# Changing an antibody Fv against cerato-platanin

The target was cerato-platanin from Trametes: MKLGARFLSTITLFLPAALAVRVSYDELYDNASQDLEALTCADGPNGLETLGYTTLGSLPSFPNVAGAAAVTSFNSPNCGTCWQLTYNGKSINVLAVDHAGDGFVLSLEALDTLTNGQGYTLDVIDAEVQQVQRSQCGL

The starting Fv, with each chain numbered sequentially, was: VH: EVQLVESGGGLVQPGGSLRLSCAASGFTLRNNVMHWVRQAPGKGLEWVAATWGIGGYPTYADSVKGRFTISADTSKNTAYLQMNSLRAEDTAVYYCARSLGRRYYPLDYWGQGTLVTVSS VL: DIQMTQSPSSLSASVGDRVTITCRASQSISRQLAWYQQKPGKAPKLLIYSASTLQSGVPSRFSGSRSGTDFTLTISSLQPEDFATYYCQQYYGGFTFGQGTKVEIK

Structure prediction before any mutation:
Amino acid sequence: MKLGARFLSTITLFLPAALAVRVSYDELYDNASQDLEALTCADGPNGLETLGYTTLGSLPSFPNVAGAAAVTSFNSPNCGTCWQLTYNGKSINVLAVDHAGDGFVLSLEALDTLTNGQGYTLDVIDAEVQQVQRSQCGL
Amino acid sequence: EVQLVESGGGLVQPGGSLRLSCAASGFTLRNNVMHWVRQAPGKGLEWVAATWGIGGYPTYADSVKGRFTISADTSKNTAYLQMNSLRAEDTAVYYCARSLGRRYYPLDYWGQGTLVTVSS
Amino acid sequence: DIQMTQSPSSLSASVGDRVTITCRASQSISRQLAWYQQKPGKAPKLLIYSASTLQSGVPSRFSGSRSGTDFTLTISSLQPEDFATYYCQQYYGGFTFGQGTKVEIK
């Protein structure tokens, strides 16, 4: 015979668990003069140029900027979102400014900060990731 | 599964116009950048134009600015290249191709091309 | 304006040979370089992107490398299906293709 489950299963208000993702670098994101127009998150209502920024160097979080796989295309709702990456107990926050095929692609300087200067040598790492408030990337 | 099919090529006189279409299947234009790349007979590849599948923001090679217009129609999942004021040097196979998520990114899928011949 | 200088323009090789093709960029393009293969009468096919990352489904005999502004495509042991024309392409600022390298059977 069935028992009526009284309490709802339902709603588990967990914060999302920290995910492990691939994190690499590209020196394109170290270039302060890099025009946002070349990047995914330039245009559209969710674009960074709509907020008045023009180059990577004009962003408050530069050089802590990244391409992110969550930025799928033009006007992605994930443009200008802020992501905390954690590696071996050290964390940085990076602003999503561009598309990436997988995980996150950081400036080399940001990856060096996360890896205590080993970004070039390591080339790619696995890091825990958590979305945080945009204000934590200066927006 | 992903396919791009070009159409609309043909023979046209100098100064004439032609409209190419690129019908996409297996993905939606909405999330992609659509490109045209051409190849003159026996020659290399030359990028022509790009646009976001939604929202536009087209860009062009200097050789075609003011003469060609790229566009996309998400309701038909089709990209277009309107070619005006055609010249003999525009004779080529025209490929459509796509890049994911970024205007200038690797072109991971290509159509089989459509031939445009500009001659008297 | 970023120029891509590809060399050689053609080469002859035998099945099993190691083949090396180079592209030089006129300025820094970071890792923003792709390699394509084109067989006669066919569209180009993406082989490598980000200078060294193999596209899904591409055999491991293909590899790419970077030294500054010099980029190399290597085929470690040439197969009959590898006779084609190869193009590099920068995507750092707009698109520019190299002029191509035709790989022919000896």
């Amino acid at each position: 015979m069935k028992l009526g489950a009284r309490f709802l299963s339902t709603i588990t208000l967990f914060l999302p668990a920290a995910l492990a993702v691939r994190v690499s670098y590209d020196e394109l994101y170290d270039n302060a003069s890099q025009d946002l127009e070349a990047l995914t998150c330039a245009d559209g209502p969710n674009g960074l140029e709509t907020l008045g920024y023009t180059t990577l160097g004009s962003l408050p979080s530069f050089p802590n900027v990244a391409g992110a796989a969550a930025v799928t295309s033009f006007n992605s709702p994930n443009c200008g979102t802020c992501w905390q990456l954690t590696y071996n107990g050290k964390s940085i926050n990076v602003l999503a400014v561009d598309h990436a095929g997988d995980g996150f692609v950081l400036s080399l300087e940001a990856l060096d900060t996360l890896t205590n200067g080993q970004g070039y040598t390591l080339d790619v790492i696995d890091a825990e990731v958590q979305q945080v408030q945009r204000s934590q990337c200066g927006l | 599964e992903v396919q791009l099919v070009e159409s609309g090529g043909g023979l046209v006189q100098p100064g004439g116009s032609l409209r190419l279409s690129c019908a996409a299947s297996g993905f939606t234009l909405r999330n992609n950048v659509m490109h045209w790349v051409r190849q003159a007979p026996g020659k290399g590849l030359e990028w022509v134009a790009a646009t976001w599948g939604i929202g536009g923001y087209p860009t062009y090679a200097d050789s075609v600015k003011g003469r060609f217009t790229i566009s996309a129609d998400t309701s038909k999942n089709t990209a277009y290249l309107q070619m005006n004021s055609l010249r003999a040097e525009d004779t080529a196979v025209y490929y459509c191709a796509r890049s994911l998520g970024r205007r200038y990114y690797p072109l991971d899928y290509w159509g089989q091309g459509t031939l445009v011949t500009v001659s008297s | 304006d970023i120029q891509m200088t590809q060399s050689p323009s053609s080469l002859s090789a035998s099945v099993g040979d190691r083949v090396t093709i180079t592209c030089r960029a006129s300025q820094s393009i970071s890792r923003q370089l792709a390699w394509y293969q084109q067989k006669p009468g066919k569209a180009p096919k993406l082989l490598i992107y980000s200078a060294s990352t193999l596209q899904s489904g591409v055999p491991s005999r293909f590899s790419g490398s970077r030294s500054g502004t010099d980029f190399t495509l290597t085929i470690s042991s040439l197969q009959p299906e590898d006779f084609a024309t190869y193009y590099c392409q920068q995507y750092y600022g707009g698109f520019t293709f190299g002029q191509g390298t035709k790989v022919e059977i000896k």

All structures and effects on binding described here were computed, and none was measured in an experiment.

## Round 1

The change was light S30->Y, in CDR-L1, and the predicted effect was a tighter hold on the target. The serine had hydrogen-bonded to target D26 and rested against E27. Tyrosine gave up that bond but reached both target E27 and L28, so covering the nonpolar leucine may have paid for the loss.

Next door, light R31 gained packing against target D26 and backbone-mediated hydrogen bonds with Y25 and D26. Heavy W52 lost contact with target S73, and heavy Y57 with target D43 and F74. This variant became the incumbent, the design on which further changes were made.

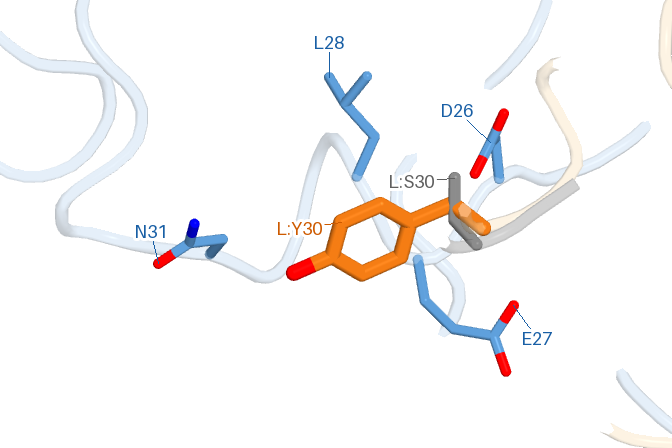
Light S30->Y, with the old side chain in gray, the new one in orange, and target D26, E27, L28 and N31 in blue. These views use one predicted model apiece and draw its polar contacts as dashes; the discussion ignores those that don't recur across predictions.

## Round 2

Light R31->K left the modelled hold much looser than the incumbent's. The arginine had packed against and hydrogen-bonded with target Y25 and D26, and formed a salt bridge with D123. The lysine variant could not be placed reliably on the target. It kept the positive charge, and there were no trustworthy contacts to explain the loss. The change was dropped.

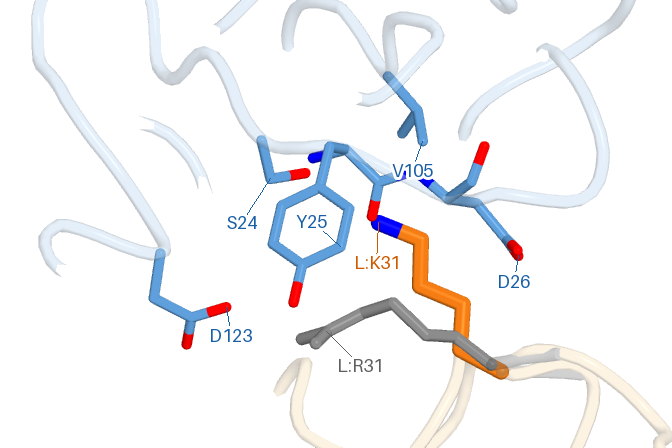
Light R31->K, laid onto the earlier design's pose, with target S24, Y25, D26, V105 and D123.

## Round 3

With heavy V33->A, in CDR-H1, predicted binding weakened sharply. Neither side chain touched the target consistently, so the contacts offered no explanation. Valine may have supported the neighboring loops in a way the smaller alanine could not. The incumbent stayed.

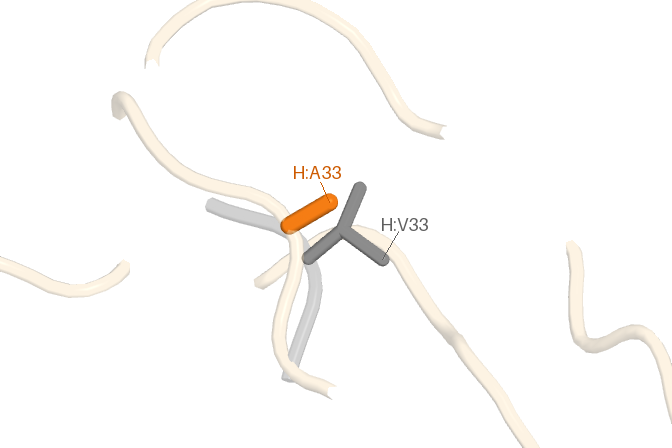
Heavy V33->A, with no target residue near enough to be drawn.

## Round 4

In terms of computed binding, heavy W52->I together with heavy L100->I was an improvement over the incumbent. In CDR-H2, isoleucine lay against target F74 as tryptophan had. In CDR-H3, leucine had only grazed target T72 and H99, whereas isoleucine packed against H99. Light R31 lost its hydrogen bond to the backbone of target Y25.

Isoleucine branches closer to the backbone than leucine, which may have suited the surface at target H99, but neither change was tested alone. Both were carried forward.

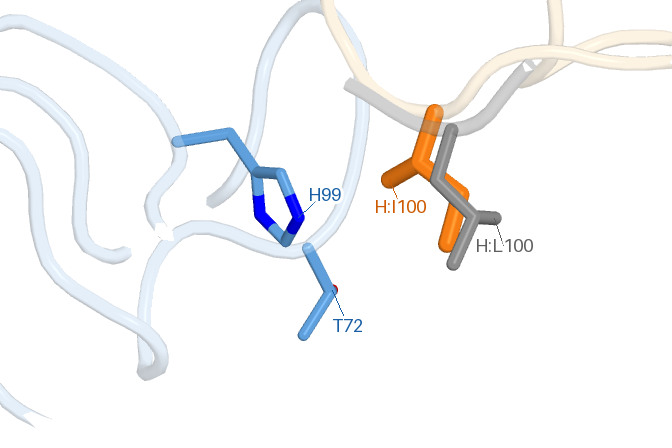
Heavy L100->I, with target T72 and H99.

## Round 5

A variant combining heavy N31->D, heavy G56->S, light R31->K and light G93->K was predicted to bind more strongly than the incumbent. Heavy position 31 brushed target S73 before and after, while heavy 56 in CDR-H2 and light 93 in CDR-L3 made no lasting contact in either form. Light K31 did much as arginine had, packing and hydrogen-bonding with target Y25 and D26 and pairing its charge with D123. Its bond to target Y25 went to the backbone.

The lysine that had been so costly in round 2 was thus accommodated here, which suggested that its effect depended on the surrounding sequence. The contacts did not explain the gain, and no single change could be credited. All four entered the incumbent.

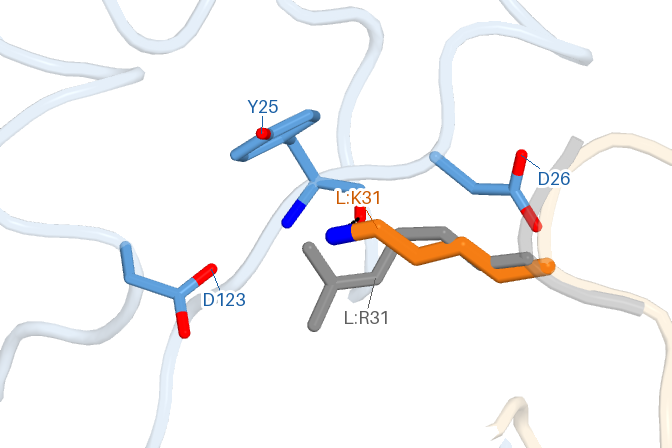
Light R31->K, with target Y25, D26 and D123.

## Round 6

The changes were light Y30->R and light Y49->G, and the predicted effect was a far looser hold. In the incumbent, light Y30 covered target E27 and L28 and by now also hydrogen-bonded to target N31. Light Y49, a framework residue, leaned on target G101. The variant had no dependable binding pose. Removing two aromatic surfaces was a plausible cause, though their shares could not be separated. Neither change was kept.

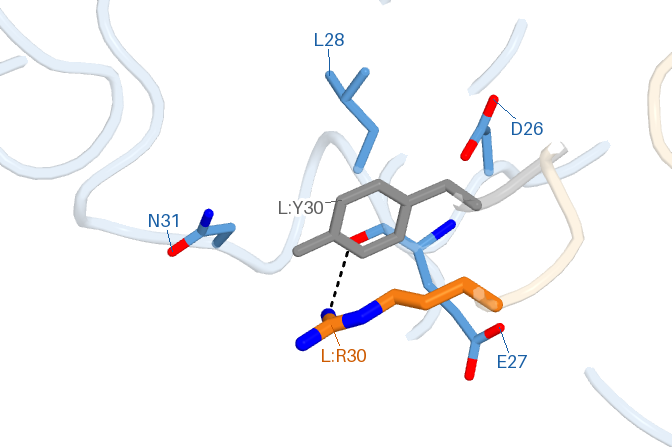
Light Y30->R, with target D26, E27, L28 and N31.

## Round 7

Heavy G101->Y, light Y30->L, light T53->I and light Y92->F together left the computed hold much looser than the incumbent's. Heavy G101 had skimmed target T40, T72, S73, F74 and H99, and light T53, in CDR-L2, had just reached target R22. Light Y92, in CDR-L3, had packed against target L28 and hydrogen-bonded to Q34.

The new complex was too uncertain to read. A tyrosine may have been too bulky for the glycine's space, and the replacements at light 30 and 92 lacked hydroxyls to bond with target N31 and Q34. The set was discarded.

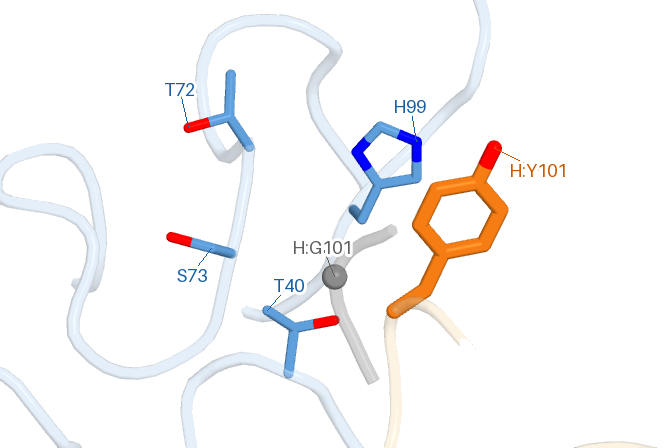
Heavy G101->Y, with target T40, T72, S73 and H99.

## Round 8

With heavy R102->I, in CDR-H3, modelled binding weakened greatly. Arginine had lain against target L39 and formed a salt bridge with D98. Isoleucine made neither contact and met target F74 instead, while light K31 lost its backbone hydrogen bond to target D26. A new nonpolar contact apparently could not replace the charge pair, and arginine was retained.

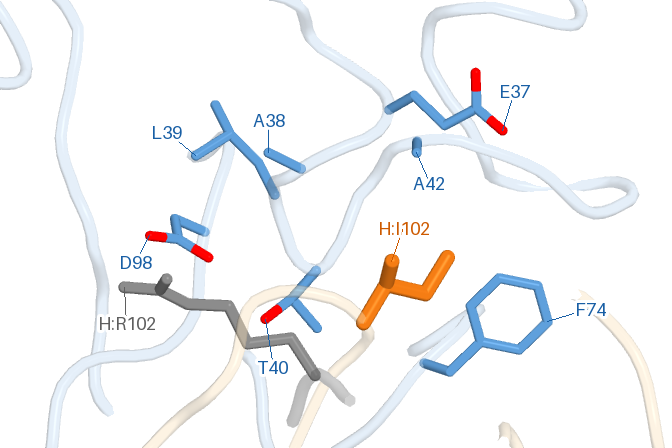
Heavy R102->I, with target E37, A38, L39, T40, A42, F74 and D98.

## Round 9

For predicted binding, the combination of heavy D31->T, light Y30->N, light Y49->F and light Y92->F was a large step backward. Heavy D31 had scarcely met target S73, but the three light-chain tyrosines had between them contacted target E27, L28, N31, Q34 and G101. No reliable pose emerged for the variant. Losing the ring at light 30 or the hydroxyl at light 92 could have mattered, although neither was isolated. The incumbent stood.

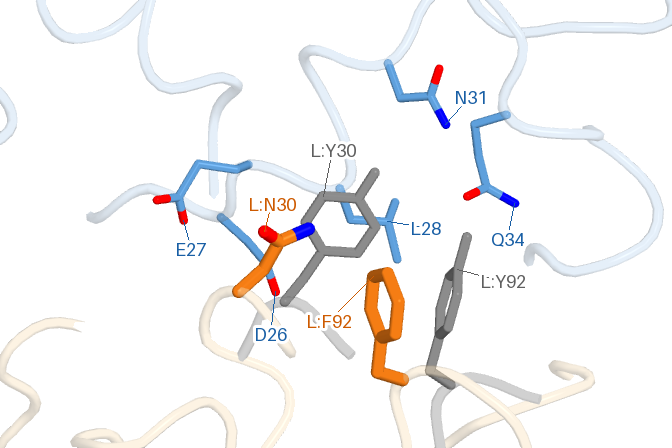
Light Y30->N and light Y92->F, with target D26, E27, L28, N31 and Q34.

## Round 10

The light Y92->R variant was expected to bind far less strongly than the incumbent. Tyrosine had offered a ring to target L28 and a hydrogen bond to Q34. With arginine, the binder's placement became uncertain. Because this change stood alone, the loss could be assigned to it: a flexible, charged side chain was probably a poor substitute for a ring beside leucine. Tyrosine stayed.

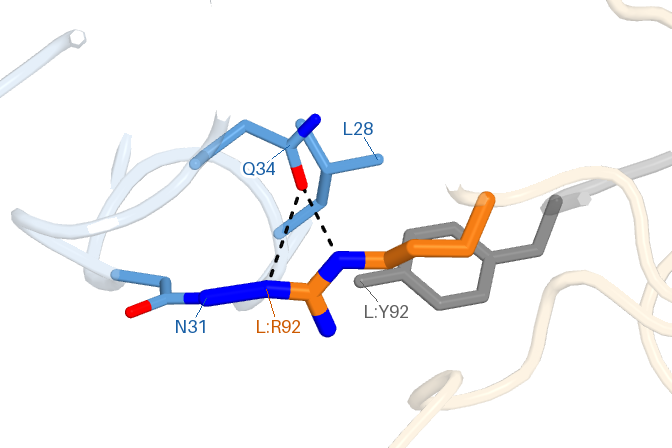
Light Y92->R, with target L28, N31 and Q34.

## Round 11

The change was heavy R102->Y, and the computed effect was a much looser hold. Tyrosine preserved the contact with target L39 and added E37, T40 and F74, but the salt bridge to D98 was gone. As in round 8, charge pairing seemed to count for more than added packing. The change was not adopted.

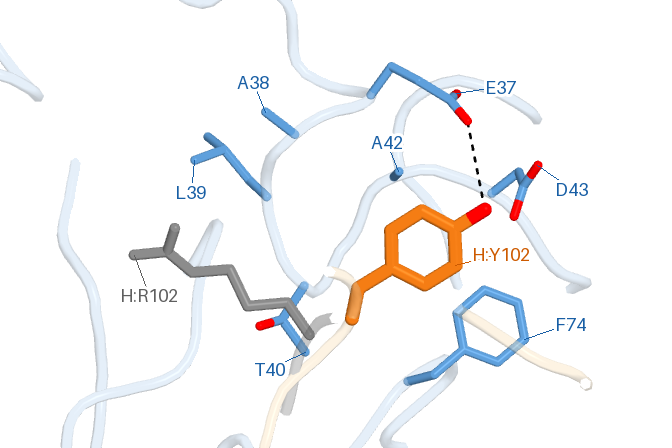
Heavy R102->Y, with target E37, A38, L39, T40, A42, D43 and F74.

## Round 12

Heavy R102->W with light Y30->F left the predicted hold far looser than the incumbent's. Tryptophan found no stable contact to replace those with target L39 and D98. Phenylalanine still covered target E27 and L28 but, lacking a hydroxyl, lost the bond to target N31. The binder also shifted on the target, and the backbone of light K31 no longer bonded to target D26. Earlier rounds made the missing arginine a likely contributor, without clearing the phenylalanine. Both changes were set aside.

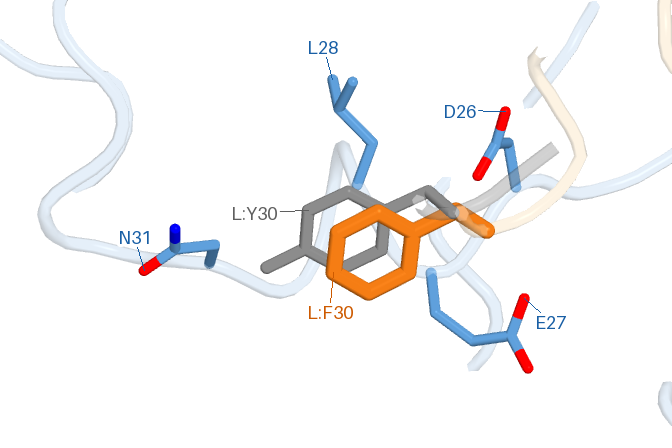
Light Y30->F, with target D26, E27, L28 and N31.

## Round 13

With heavy I52->V, heavy G101->E, heavy R102->F and light Y92->L, computed binding weakened severely. The original residues had supplied packing against target F74, L39 and L28, the salt bridge to D98 and the hydrogen bond to Q34. The variant could not be positioned with confidence. Removing a positive charge and adding a negative one near target D98 may have been unfavorable, but any of the four changes could have contributed. None was kept.

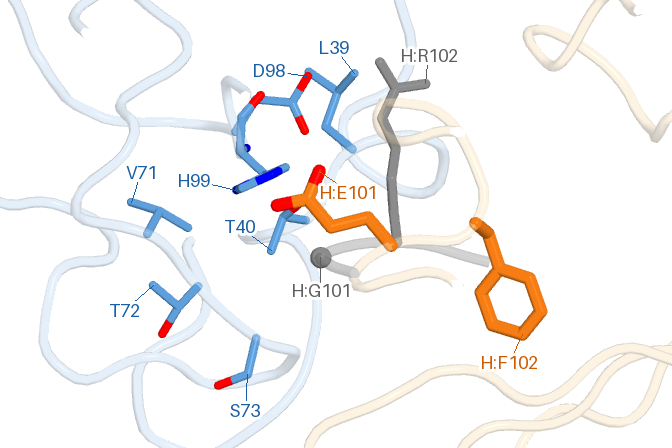
Heavy R102->F and heavy G101->E, laid onto the earlier design's pose, with target L39, T40, V71, T72, S73, D98 and H99.

## Round 14

In terms of modelled binding, heavy I52->L was neither a clear gain nor a clear loss. Leucine sat against target F74 just as isoleucine had, suggesting that this nonpolar contact tolerated either branching pattern. The incumbent kept its isoleucine.

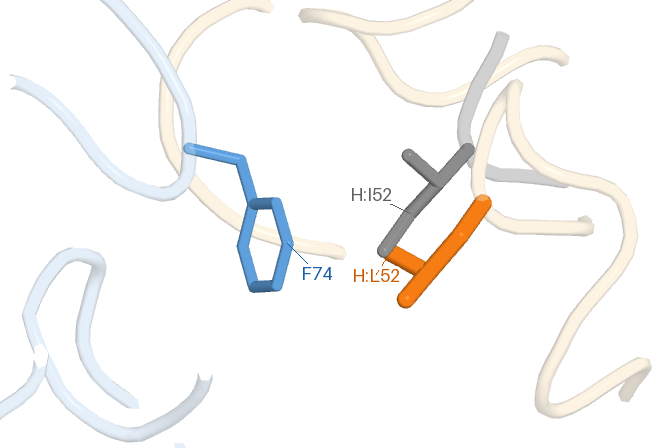
Heavy I52->L, with target F74.

## Round 15

The variant carrying heavy D31->T and heavy R102->I was predicted to bind much less strongly than the incumbent. Threonine only brushed target S73 and F74, where aspartate had brushed S73. Isoleucine again traded target L39 and D98 for F74, and heavy R103 picked up a contact with target A38. These additions apparently did not make up for the missing salt bridge, and the incumbent remained.

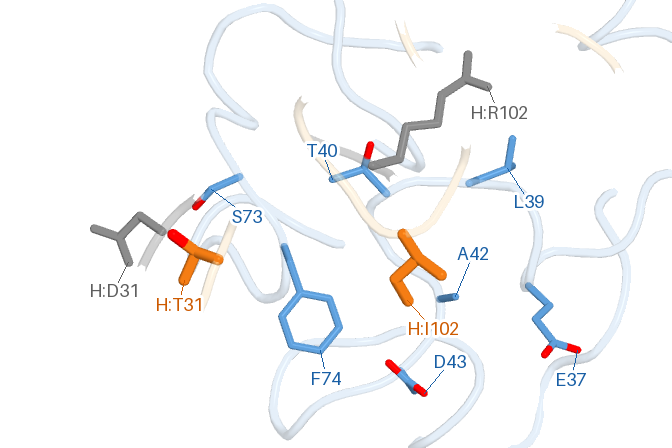
Heavy R102->I and heavy D31->T, with target E37, L39, T40, A42, D43, S73 and F74.

## The resulting design

The best design overall came from round 5. It carried heavy N31->D, W52->I, G56->S and L100->I, and light S30->Y, R31->K and G93->K. Its interface was modelled with confidence, and its predicted binding was far better than that of the starting Fv.

Its sequence was: VH: EVQLVESGGGLVQPGGSLRLSCAASGFTLRDNVMHWVRQAPGKGLEWVAATIGIGSYPTYADSVKGRFTISADTSKNTAYLQMNSLRAEDTAVYYCARSIGRRYYPLDYWGQGTLVTVSS VL: DIQMTQSPSSLSASVGDRVTITCRASQSIYKQLAWYQQKPGKAPKLLIYSASTLQSGVPSRFSGSRSGTDFTLTISSLQPEDFATYYCQQYYKGFTFGQGTKVEIK

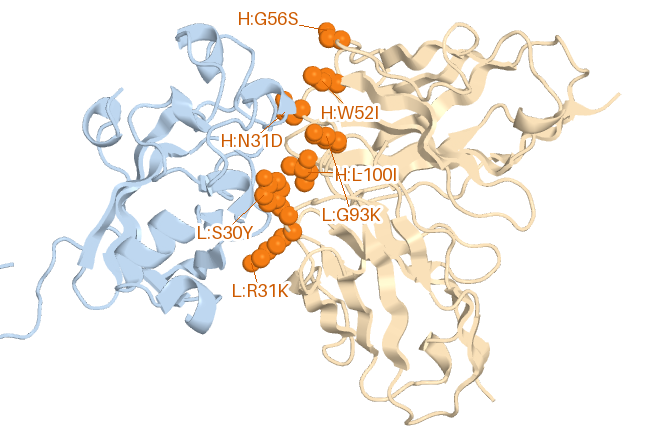
The whole final complex, with the target in pale blue, the binder in pale orange, and side chains that differ from the start as orange spheres.

## What the target wanted from a binder

On the light chain, the predictions favored tyrosines at 30 and 92, with rings against target L28 and hydrogen bonds to target N31 and Q34, respectively. Light 31 supplied a positive charge for target D123, though lysine served in only one of two backgrounds. Light Q32, Y49 and R66 met target D26, G101 and E27, respectively, but none was tested alone.

On the heavy chain, the predictions favored arginine at 102, paired with target D98. A nonpolar side chain at heavy 52 suited target F74, with isoleucine and leucine about equal. Heavy I100 and Y105 both packed against target H99, although their individual worth was not established.

The predictions argued against exchanging heavy R102 for a nonpolar or aromatic residue, putting arginine at light 92, or trimming heavy V33 to alanine despite its lack of steady contact. Replacing light Y30 or Y49, or enlarging heavy G101, also accompanied large predicted losses, but only alongside other changes, so those warnings were less certain.